A surface crowded with lysine and arginine poses a chemical problem for any binder: covering a charged group strips away its water, and that cost has to be repaid by a well-placed partner. Here such side chains surround strands bearing aromatic and aliphatic residues, so polar and nonpolar chemistry must be matched side by side. The target is a bacterial Phage-Barnase-EndoU-ColicinE5/D-RelE like nuclease 3 domain-containing protein, and the binder is a 118-residue nanobody (VHH). All structures and binding effects are predicted by computation, not measured by experiment.

Target sequence: MVTDILPENILFEVEDVFGKKVRTTKSYWQKIKTDKHRELKFEFQDVIRTLQNPDEVNLSVRDKYIRLFFKNFERETLIVLVKYLNDHGFVVTVYQTTKAKRKGEKLWPK

Starting nanobody: QLQLVESGGGLVQAGGSLRLSCTASGSTISMGWFRQGPGKEREFVASIFPDTDGTYYADSVKGRFTISRDNAKNTLYLQMNSLKSEDTAVYYCAAMSVSVLSFGYDHWGKGTRVTVSS

Structure prediction before any mutation:
Amino acid sequence: MVTDILPENILFEVEDVFGKKVRTTKSYWQKIKTDKHRELKFEFQDVIRTLQNPDEVNLSVRDKYIRLFFKNFERETLIVLVKYLNDHGFVVTVYQTTKAKRKGEKLWPK
Amino acid sequence: QLQLVESGGGLVQAGGSLRLSCTASGSTISMGWFRQGPGKEREFVASIFPDTDGTYYADSVKGRFTISRDNAKNTLYLQMNSLKSEDTAVYYCAAMSVSVLSFGYDHWGKGTRVTVSS
Repeated sequence: MVTDILPENILFEVEDVFGKKVRTTKSYWQKIKTDKHRELKFEFQDVIRTLQNPDEVNLSVRDKYIRLFFKNFERETLIVLVKYLNDHGFVVTVYQTTKAKRKGEKLWPK
Repeated sequence: QLQLVESGGGLVQAGGSLRLSCTASGSTISMGWFRQGPGKEREFVASIFPDTDGTYYADSVKGRFTISRDNAKNTLYLQMNSLKSEDTAVYYCAAMSVSVLSFGYDHWGKGTRVTVSS
């Protein structure tokens, strides 16, 4: 058992394309979903799909421990930001856009 | 630690323009503008995600306001055109820091006042 456990309401913990466990909590996801100014149209299952089968993953130009997972859906691209600490990742935020520039170093596909 | 300093507020006639600036002292995941009018709750105006240049606008300002960022100067701008009296507010710069210990817009400037007169 990993020692980073908080006894909170884990929504999911899945392995990403790098083999690292990535998680978020129910309370954090609720905060993301209720953020009206982004009007997120995706559900947490779409986030999992993006982590496990992204179209591209890039390193953030703002923080070397953050990776951006891109997944193209019918009308918009979903972007999932994950911050890694050791071999675990945490979903920092999620947003969508019709056009997303690819600025950072491409990490996936290799 | 992360500090945000706004400038550019002032008095302007309806139909006029203003440009707000906000300088950040460190890295951010997102930056945005919020405003609080007299007797009202603080409301979202616009935001940008520097890694993708993704932008978002409140419906009340779409087509009139433009958010932009100068990455070299770490400075956020809000170009406000076709100003209306209902745009009168204190405008706050806000940022999502790169810290995992906080959520959403966790850093705020002191605000800059915009007054739109007839």

Residues are numbered sequentially along each chain, not by an antibody convention. Every substitution is in the binder, and each mutant is made from, and compared with, the best design so far.

Changing glycine 54 to serine is predicted to improve binding. The glycine has no consistent contact, whereas serine grazes target Tyr95, Thr97 and Lys99. Elsewhere, binder Phe34 settles against target His37, and binder Tyr56 leaves target Tyr95. The serine's contacts are so light that the benefit may be partly indirect. Ser54 is carried forward.

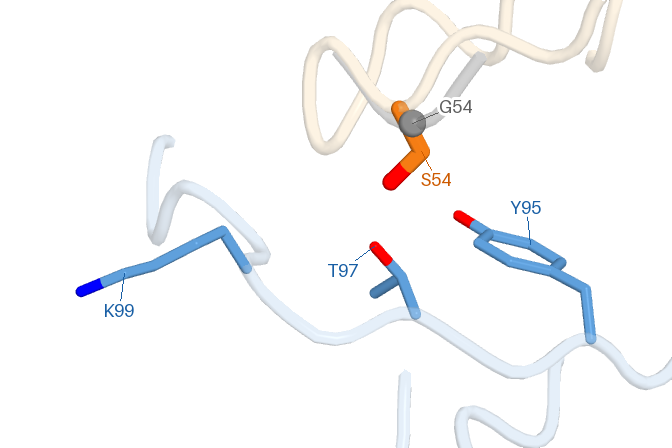
Glycine 54 to serine, with the old residue in gray, the new in orange, and target Tyr95, Thr97 and Lys99 in blue. Dashes in these pictures mark polar contacts in a single prediction; a bond that most other predictions lack is treated as absent in the text.

With threonine 52 changed to leucine, the modelled interaction gets much weaker. Threonine rests against target Phe70 and Ala100, hydrogen bonds to Tyr95 and pairs its backbone with that of Lys101. The mutant has no reliable bound arrangement. Leucine is larger and lacks the hydroxyl, which suggests that this spot calls for a compact, partly polar side chain. Thr52 stays.

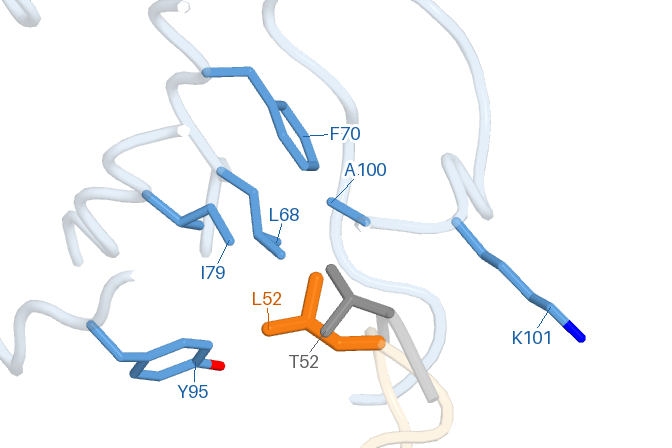
Threonine 52 to leucine, among target Phe70, Ile79, Tyr95 and Ala100.

Combining aspartate 51 to proline with phenylalanine 103 to glycine is expected to reduce affinity sharply. Asp51 hydrogen bonds to target Ser60 and the Val61 backbone while lying against Leu68, and Phe103 covers target Tyr28, Lys31 and Ile32. Proline has no polar side chain and glycine no ring, so either loss could explain why the mutant cannot be placed with confidence. Neither is kept.

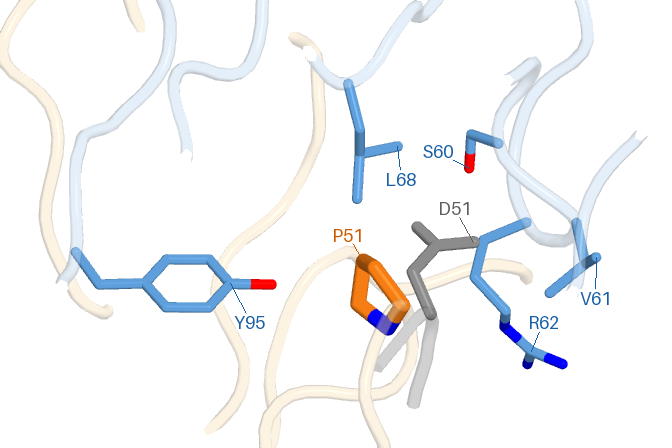
Aspartate 51 to proline, overlaid on the earlier pose beside target Ser60, Val61 and Leu68.

A mutant pairing isoleucine 29 to glutamate with serine 54 to asparagine is predicted to impair binding severely. Ile29 sits on nonpolar target Ile66 and Val92, where a carboxylate would probably be costly to bury, and asparagine might crowd the space beside target Tyr95. No dependable complex emerges, and the two effects cannot be separated. The pair is set aside.

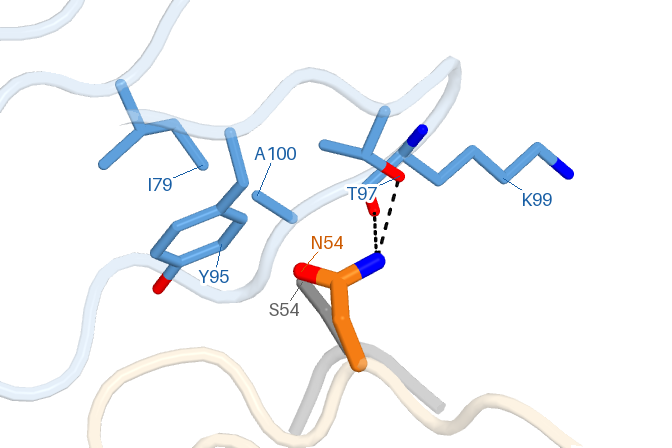
Serine 54 to asparagine, near target Tyr95, Thr97 and Lys99.

Serine 27 to aspartate, together with serine 30 to arginine, is expected to enhance affinity. Position 27 trades a hydrogen bond to the backbone of target Arg62 for packing and a salt bridge with that residue. Position 30, previously without a regular partner, forms a salt bridge with target Asp35, although it also nears the like charge of Arg38. Binder Ser54 and Val98 gain packing, while Thr28, Ile29 and Met96 give up some contact. Charge pairing plausibly outweighs these costs, but neither substitution can be credited alone. Both join the best design so far.

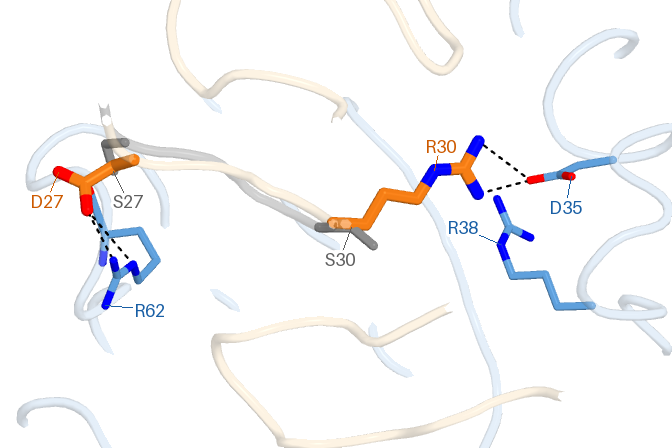
Serine 27 to aspartate and serine 30 to arginine, with target Asp35, Arg38 and Arg62.

Threonine 28 to alanine plus leucine 101 to proline leaves predicted binding essentially unchanged. Either residue at 28 only brushes target Arg62, and Pro101 just reaches target Tyr28, where leucine has no lasting contact. Binder Tyr56 regains its packing with target Tyr95. Both substituted positions appear peripheral, and the mutant is not adopted.

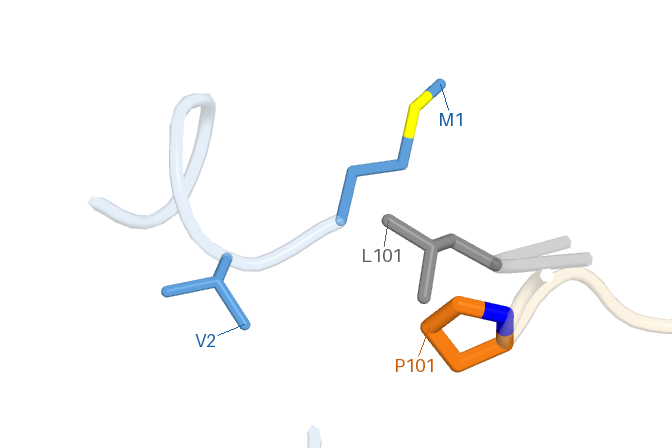
Leucine 101 to proline, with target Met1 and Val2.

Substituting aspartate 51 to glutamine makes the modelled interaction far weaker. Glutamine still touches target Leu68, but the hydrogen bonds to Ser60 and the Val61 backbone disappear. Binder Pro50 and Val98 also lose their packing with target Arg62, and Val98 with Asp63. A longer, neutral side chain apparently fits this target loop poorly, and Asp51 is retained.

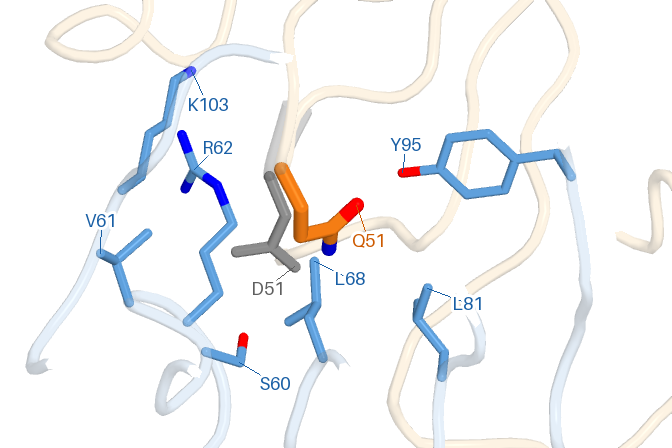
Aspartate 51 to glutamine, beside target Ser60, Val61, Arg62 and Leu68.

Aspartate 51 to methionine is predicted to impair binding greatly. Methionine spreads across target Ser60, Arg62, Ile66 and Leu68, yet makes none of the aspartate's hydrogen bonds, and binder Pro50 and Val98 suffer the same losses as with glutamine. Broader nonpolar contact seems a poor exchange for a well-placed carboxylate, so the mutant is dropped.

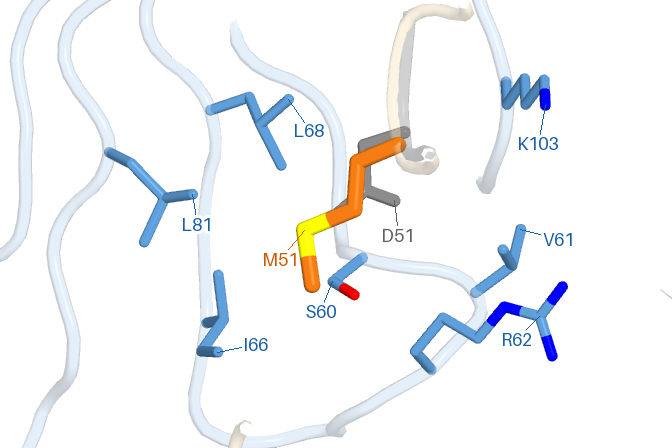
Aspartate 51 to methionine, with target Ser60, Arg62, Ile66 and Leu68.

When proline 50 to tyrosine accompanies phenylalanine 103 to methionine, the modelled interaction gets weaker. Tyr50 preserves the packing with target Arg62 and the backbone hydrogen bond to target Lys103. Binder Met103 holds on to target Tyr28 and Lys31 but not Ile32 or Asp35, while binder Met96 gains contact with target Val92. Losing the aromatic ring may matter, as may losing proline's backbone rigidity. Neither substitution is taken up.

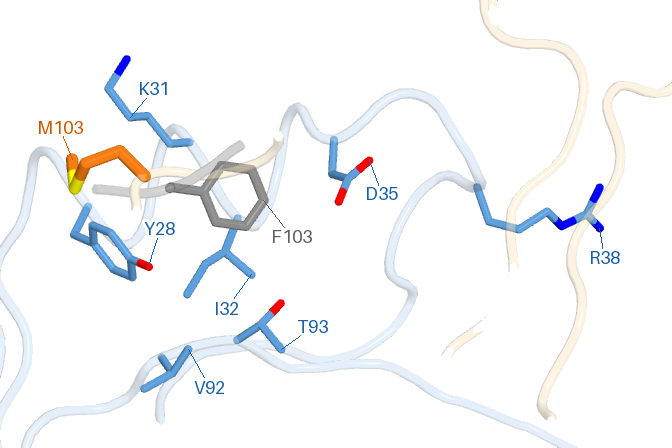
Phenylalanine 103 to methionine, near target Tyr28, Lys31, Ile32 and Asp35.

Changing leucine 101 to aspartate is expected to reduce affinity. Neither side chain engages the target consistently. Nearby, binder Val100 gains packing with target Lys83 and binder Val98 loses it with target Arg62, shifts that do not clearly explain the result. Leu101 remains.

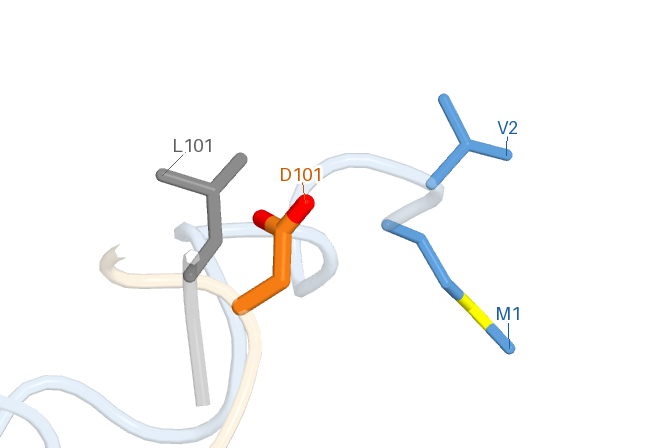
Leucine 101 to aspartate, with target Met1 and Val2.

Together, aspartate 51 to serine and phenylalanine 103 to valine are predicted to impair binding heavily. No trustworthy bound structure is obtained. Serine lacks the charge and reach that aspartate brings to target Ser60 and Val61, and valine offers less surface than phenylalanine to target Tyr28 and Lys31. Either could be responsible, and both are discarded.

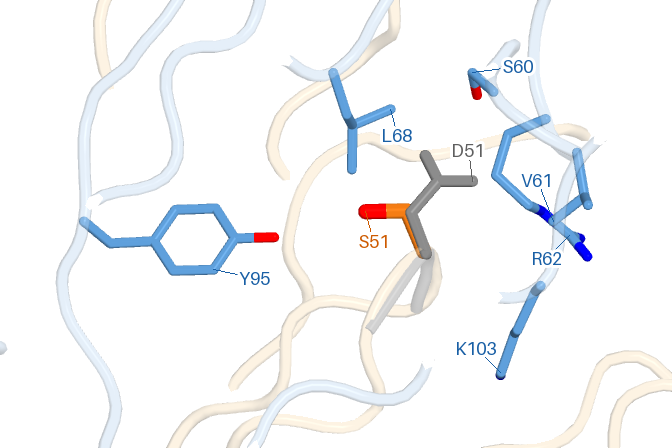
Aspartate 51 to serine, overlaid on the earlier pose near target Ser60, Val61 and Leu68.

The modelled interaction for aspartate 53 to tyrosine with serine 102 to tyrosine is weaker. Tyr53 lies along target Lys101 and Lys103 but cannot reproduce the aspartate's salt bridges to them, and Tyr102, like serine, merely skims target Tyr28. Binder Pro50 loses its backbone hydrogen bond to target Lys103, and binder Val98 its contact with target Arg62. Lost charge pairing is the likelier cause, though it is not isolated. The best design so far stands.

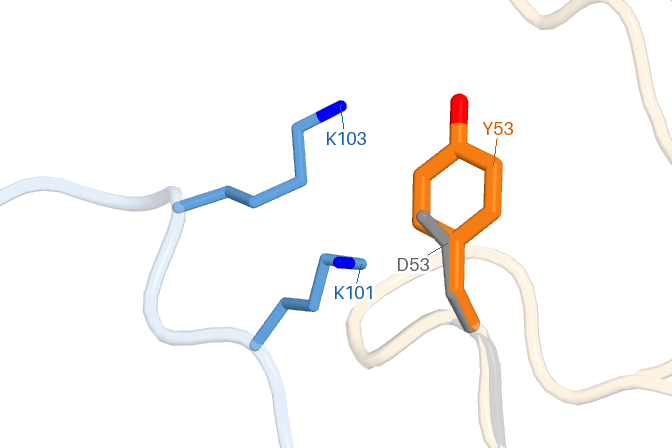
Aspartate 53 to tyrosine, with target Lys101 and Lys103.

Valine 98 to lysine is expected to reduce affinity. Lysine keeps the packing with target Asp63 and the backbone hydrogen bond to Lys83, but loses contact with Arg62. Binder Ser54 and Val100 pick up packing with target Thr97 and Lys83, respectively. Added positive charge may be unwelcome among the target's basic residues, and Val98 is kept.

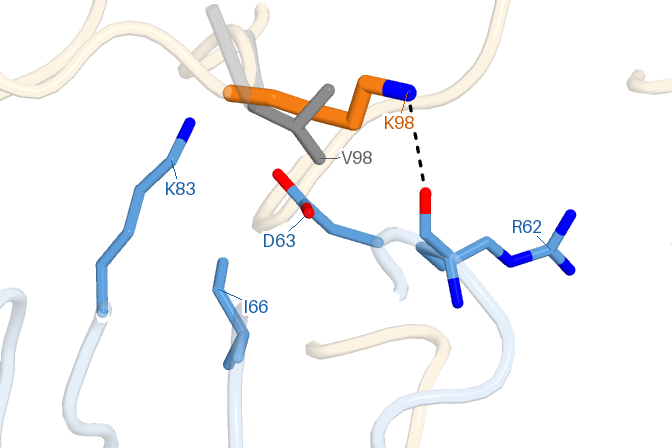
Valine 98 to lysine, among target Arg62, Asp63, Ile66 and Lys83.

With valine 100 changed to serine and tyrosine 105 to histidine, the modelled interaction gets much stronger. The new side chains' own contacts do not explain this: Ser100 only grazes target Lys83, where valine has no stable contact, and His105 gives up the tyrosine's packing against target His37. Around them, however, binder Ser47 gains a hydrogen bond to the His37 backbone, and binder Phe34 meets target Lys36. Binder Arg30 packs against target Asp35 and escapes the like charge of Arg38, although binder Pro50 and Val98 part from target Arg62. The pair may let the nanobody seat itself better, with each one's share unknown. Both are carried forward.

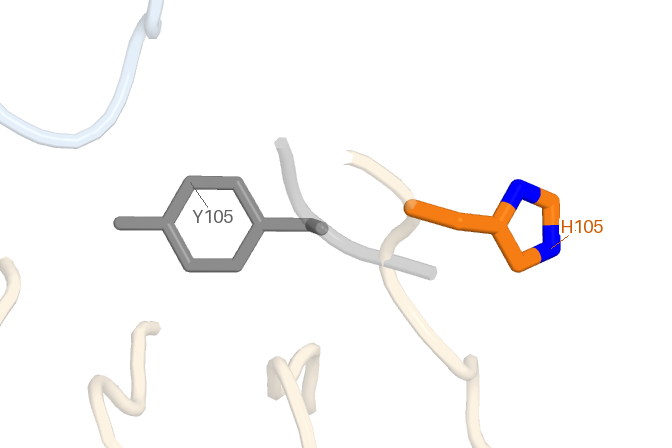
Tyrosine 105 to histidine, with the old binder overlaid on the new pose and no target residue near enough to draw.

Arginine 30 to glutamate, combined with aspartate 53 to glycine, is predicted to impair binding drastically. The former puts a negative charge where arginine pairs with target Asp35 and touches His37, and the latter removes the partner of target Lys101 and Lys103. The mutant finds no convincing placement, so disrupted charge pairing remains an inference. Arg30 and Asp53 stay.

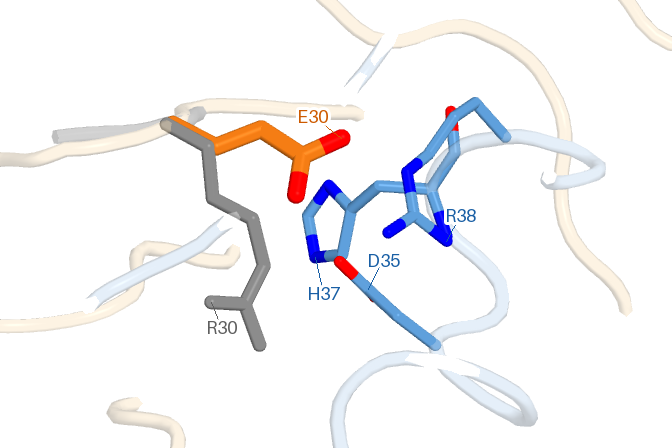
Arginine 30 to glutamate, overlaid on the earlier pose with target Asp35, His37 and Arg38.

Pairing aspartate 51 to asparagine with methionine 96 to glutamine is expected to reduce affinity greatly. Asparagine keeps the hydrogen bonds to target Ser60 and Val61 and the contact with Leu68, while position 96 touches the target only lightly before and after. Binder Arg30, Thr52 and Phe103 lose packing with target Asp35, Tyr95 and Lys83, respectively, though binder Val98 regains target Arg62. Since the hydrogen bonds survive, the negative charge itself may matter at 51, but Gln96 could also contribute. The mutant is not kept.

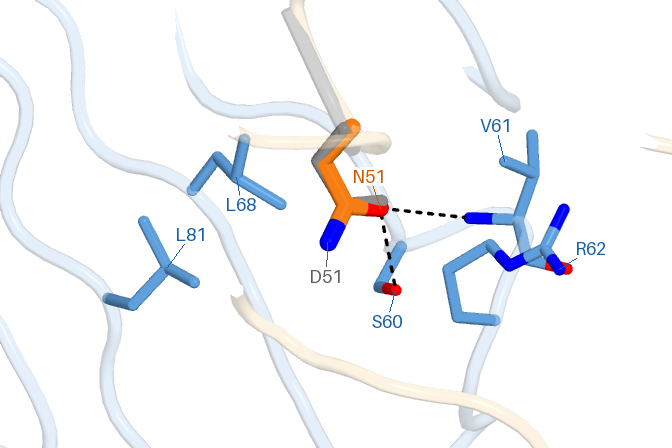
Aspartate 51 to asparagine, beside target Ser60, Val61, Arg62 and Leu68.

The best design overall carries serine 27 to aspartate, serine 30 to arginine, glycine 54 to serine, valine 100 to serine and tyrosine 105 to histidine. It is predicted to bind far better than the starting nanobody, and its interface is modelled with confidence.

Final nanobody: QLQLVESGGGLVQAGGSLRLSCTASGDTIRMGWFRQGPGKEREFVASIFPDTDSTYYADSVKGRFTISRDNAKNTLYLQMNSLKSEDTAVYYCAAMSVSSLSFGHDHWGKGTRVTVSS

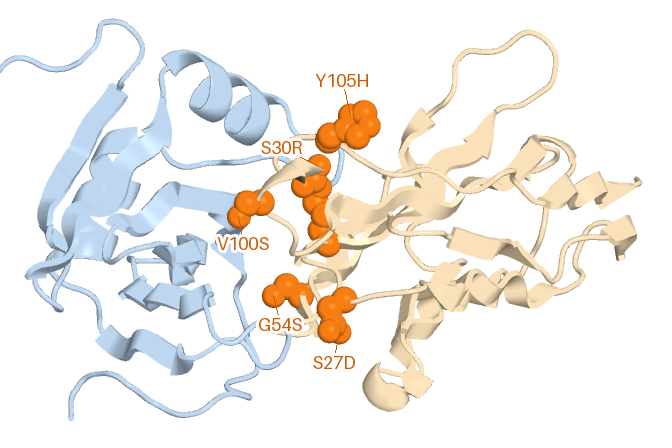
The final complex, with the target in pale blue, the binder in pale orange and side chains that differ from the start as orange spheres.

Against this target, the predictions favor a binder anchored by positions 51 to 53. The clearest preferences are for aspartate at 51, hydrogen bonding to target Ser60 and Val61, and a compact threonine at 52, fitted among target Phe70, Ile79, Tyr95 and Ala100. Paired substitutions also support complementary charges: aspartate at 53 for target Lys101 and Lys103, aspartate at 27 for target Arg62, and arginine at 30 for target Asp35.

Nonpolar contact in the favored design comes from binder Ile29 and Val98 on target Ile66, and from binder Phe103 against target Tyr28, Lys83, Phe90 and Val92. Binder Phe34, Phe44, Phe49 and Tyr56, left unvaried, line the target loop from Lys36 to Arg38. Serine is preferred to glycine at 54, and Ser100 with His105 is favored as a pair.

The predictions argue against neutral replacements at 51, leucine's bulk at 52, lysine at 98 and aspartate at 101. Less certainly, they disfavor an acid at 29 or 30 and the loss of the charge at 53 or the ring at 103. Even on so basic a surface, they reward negative charge where it has a specific partner to meet.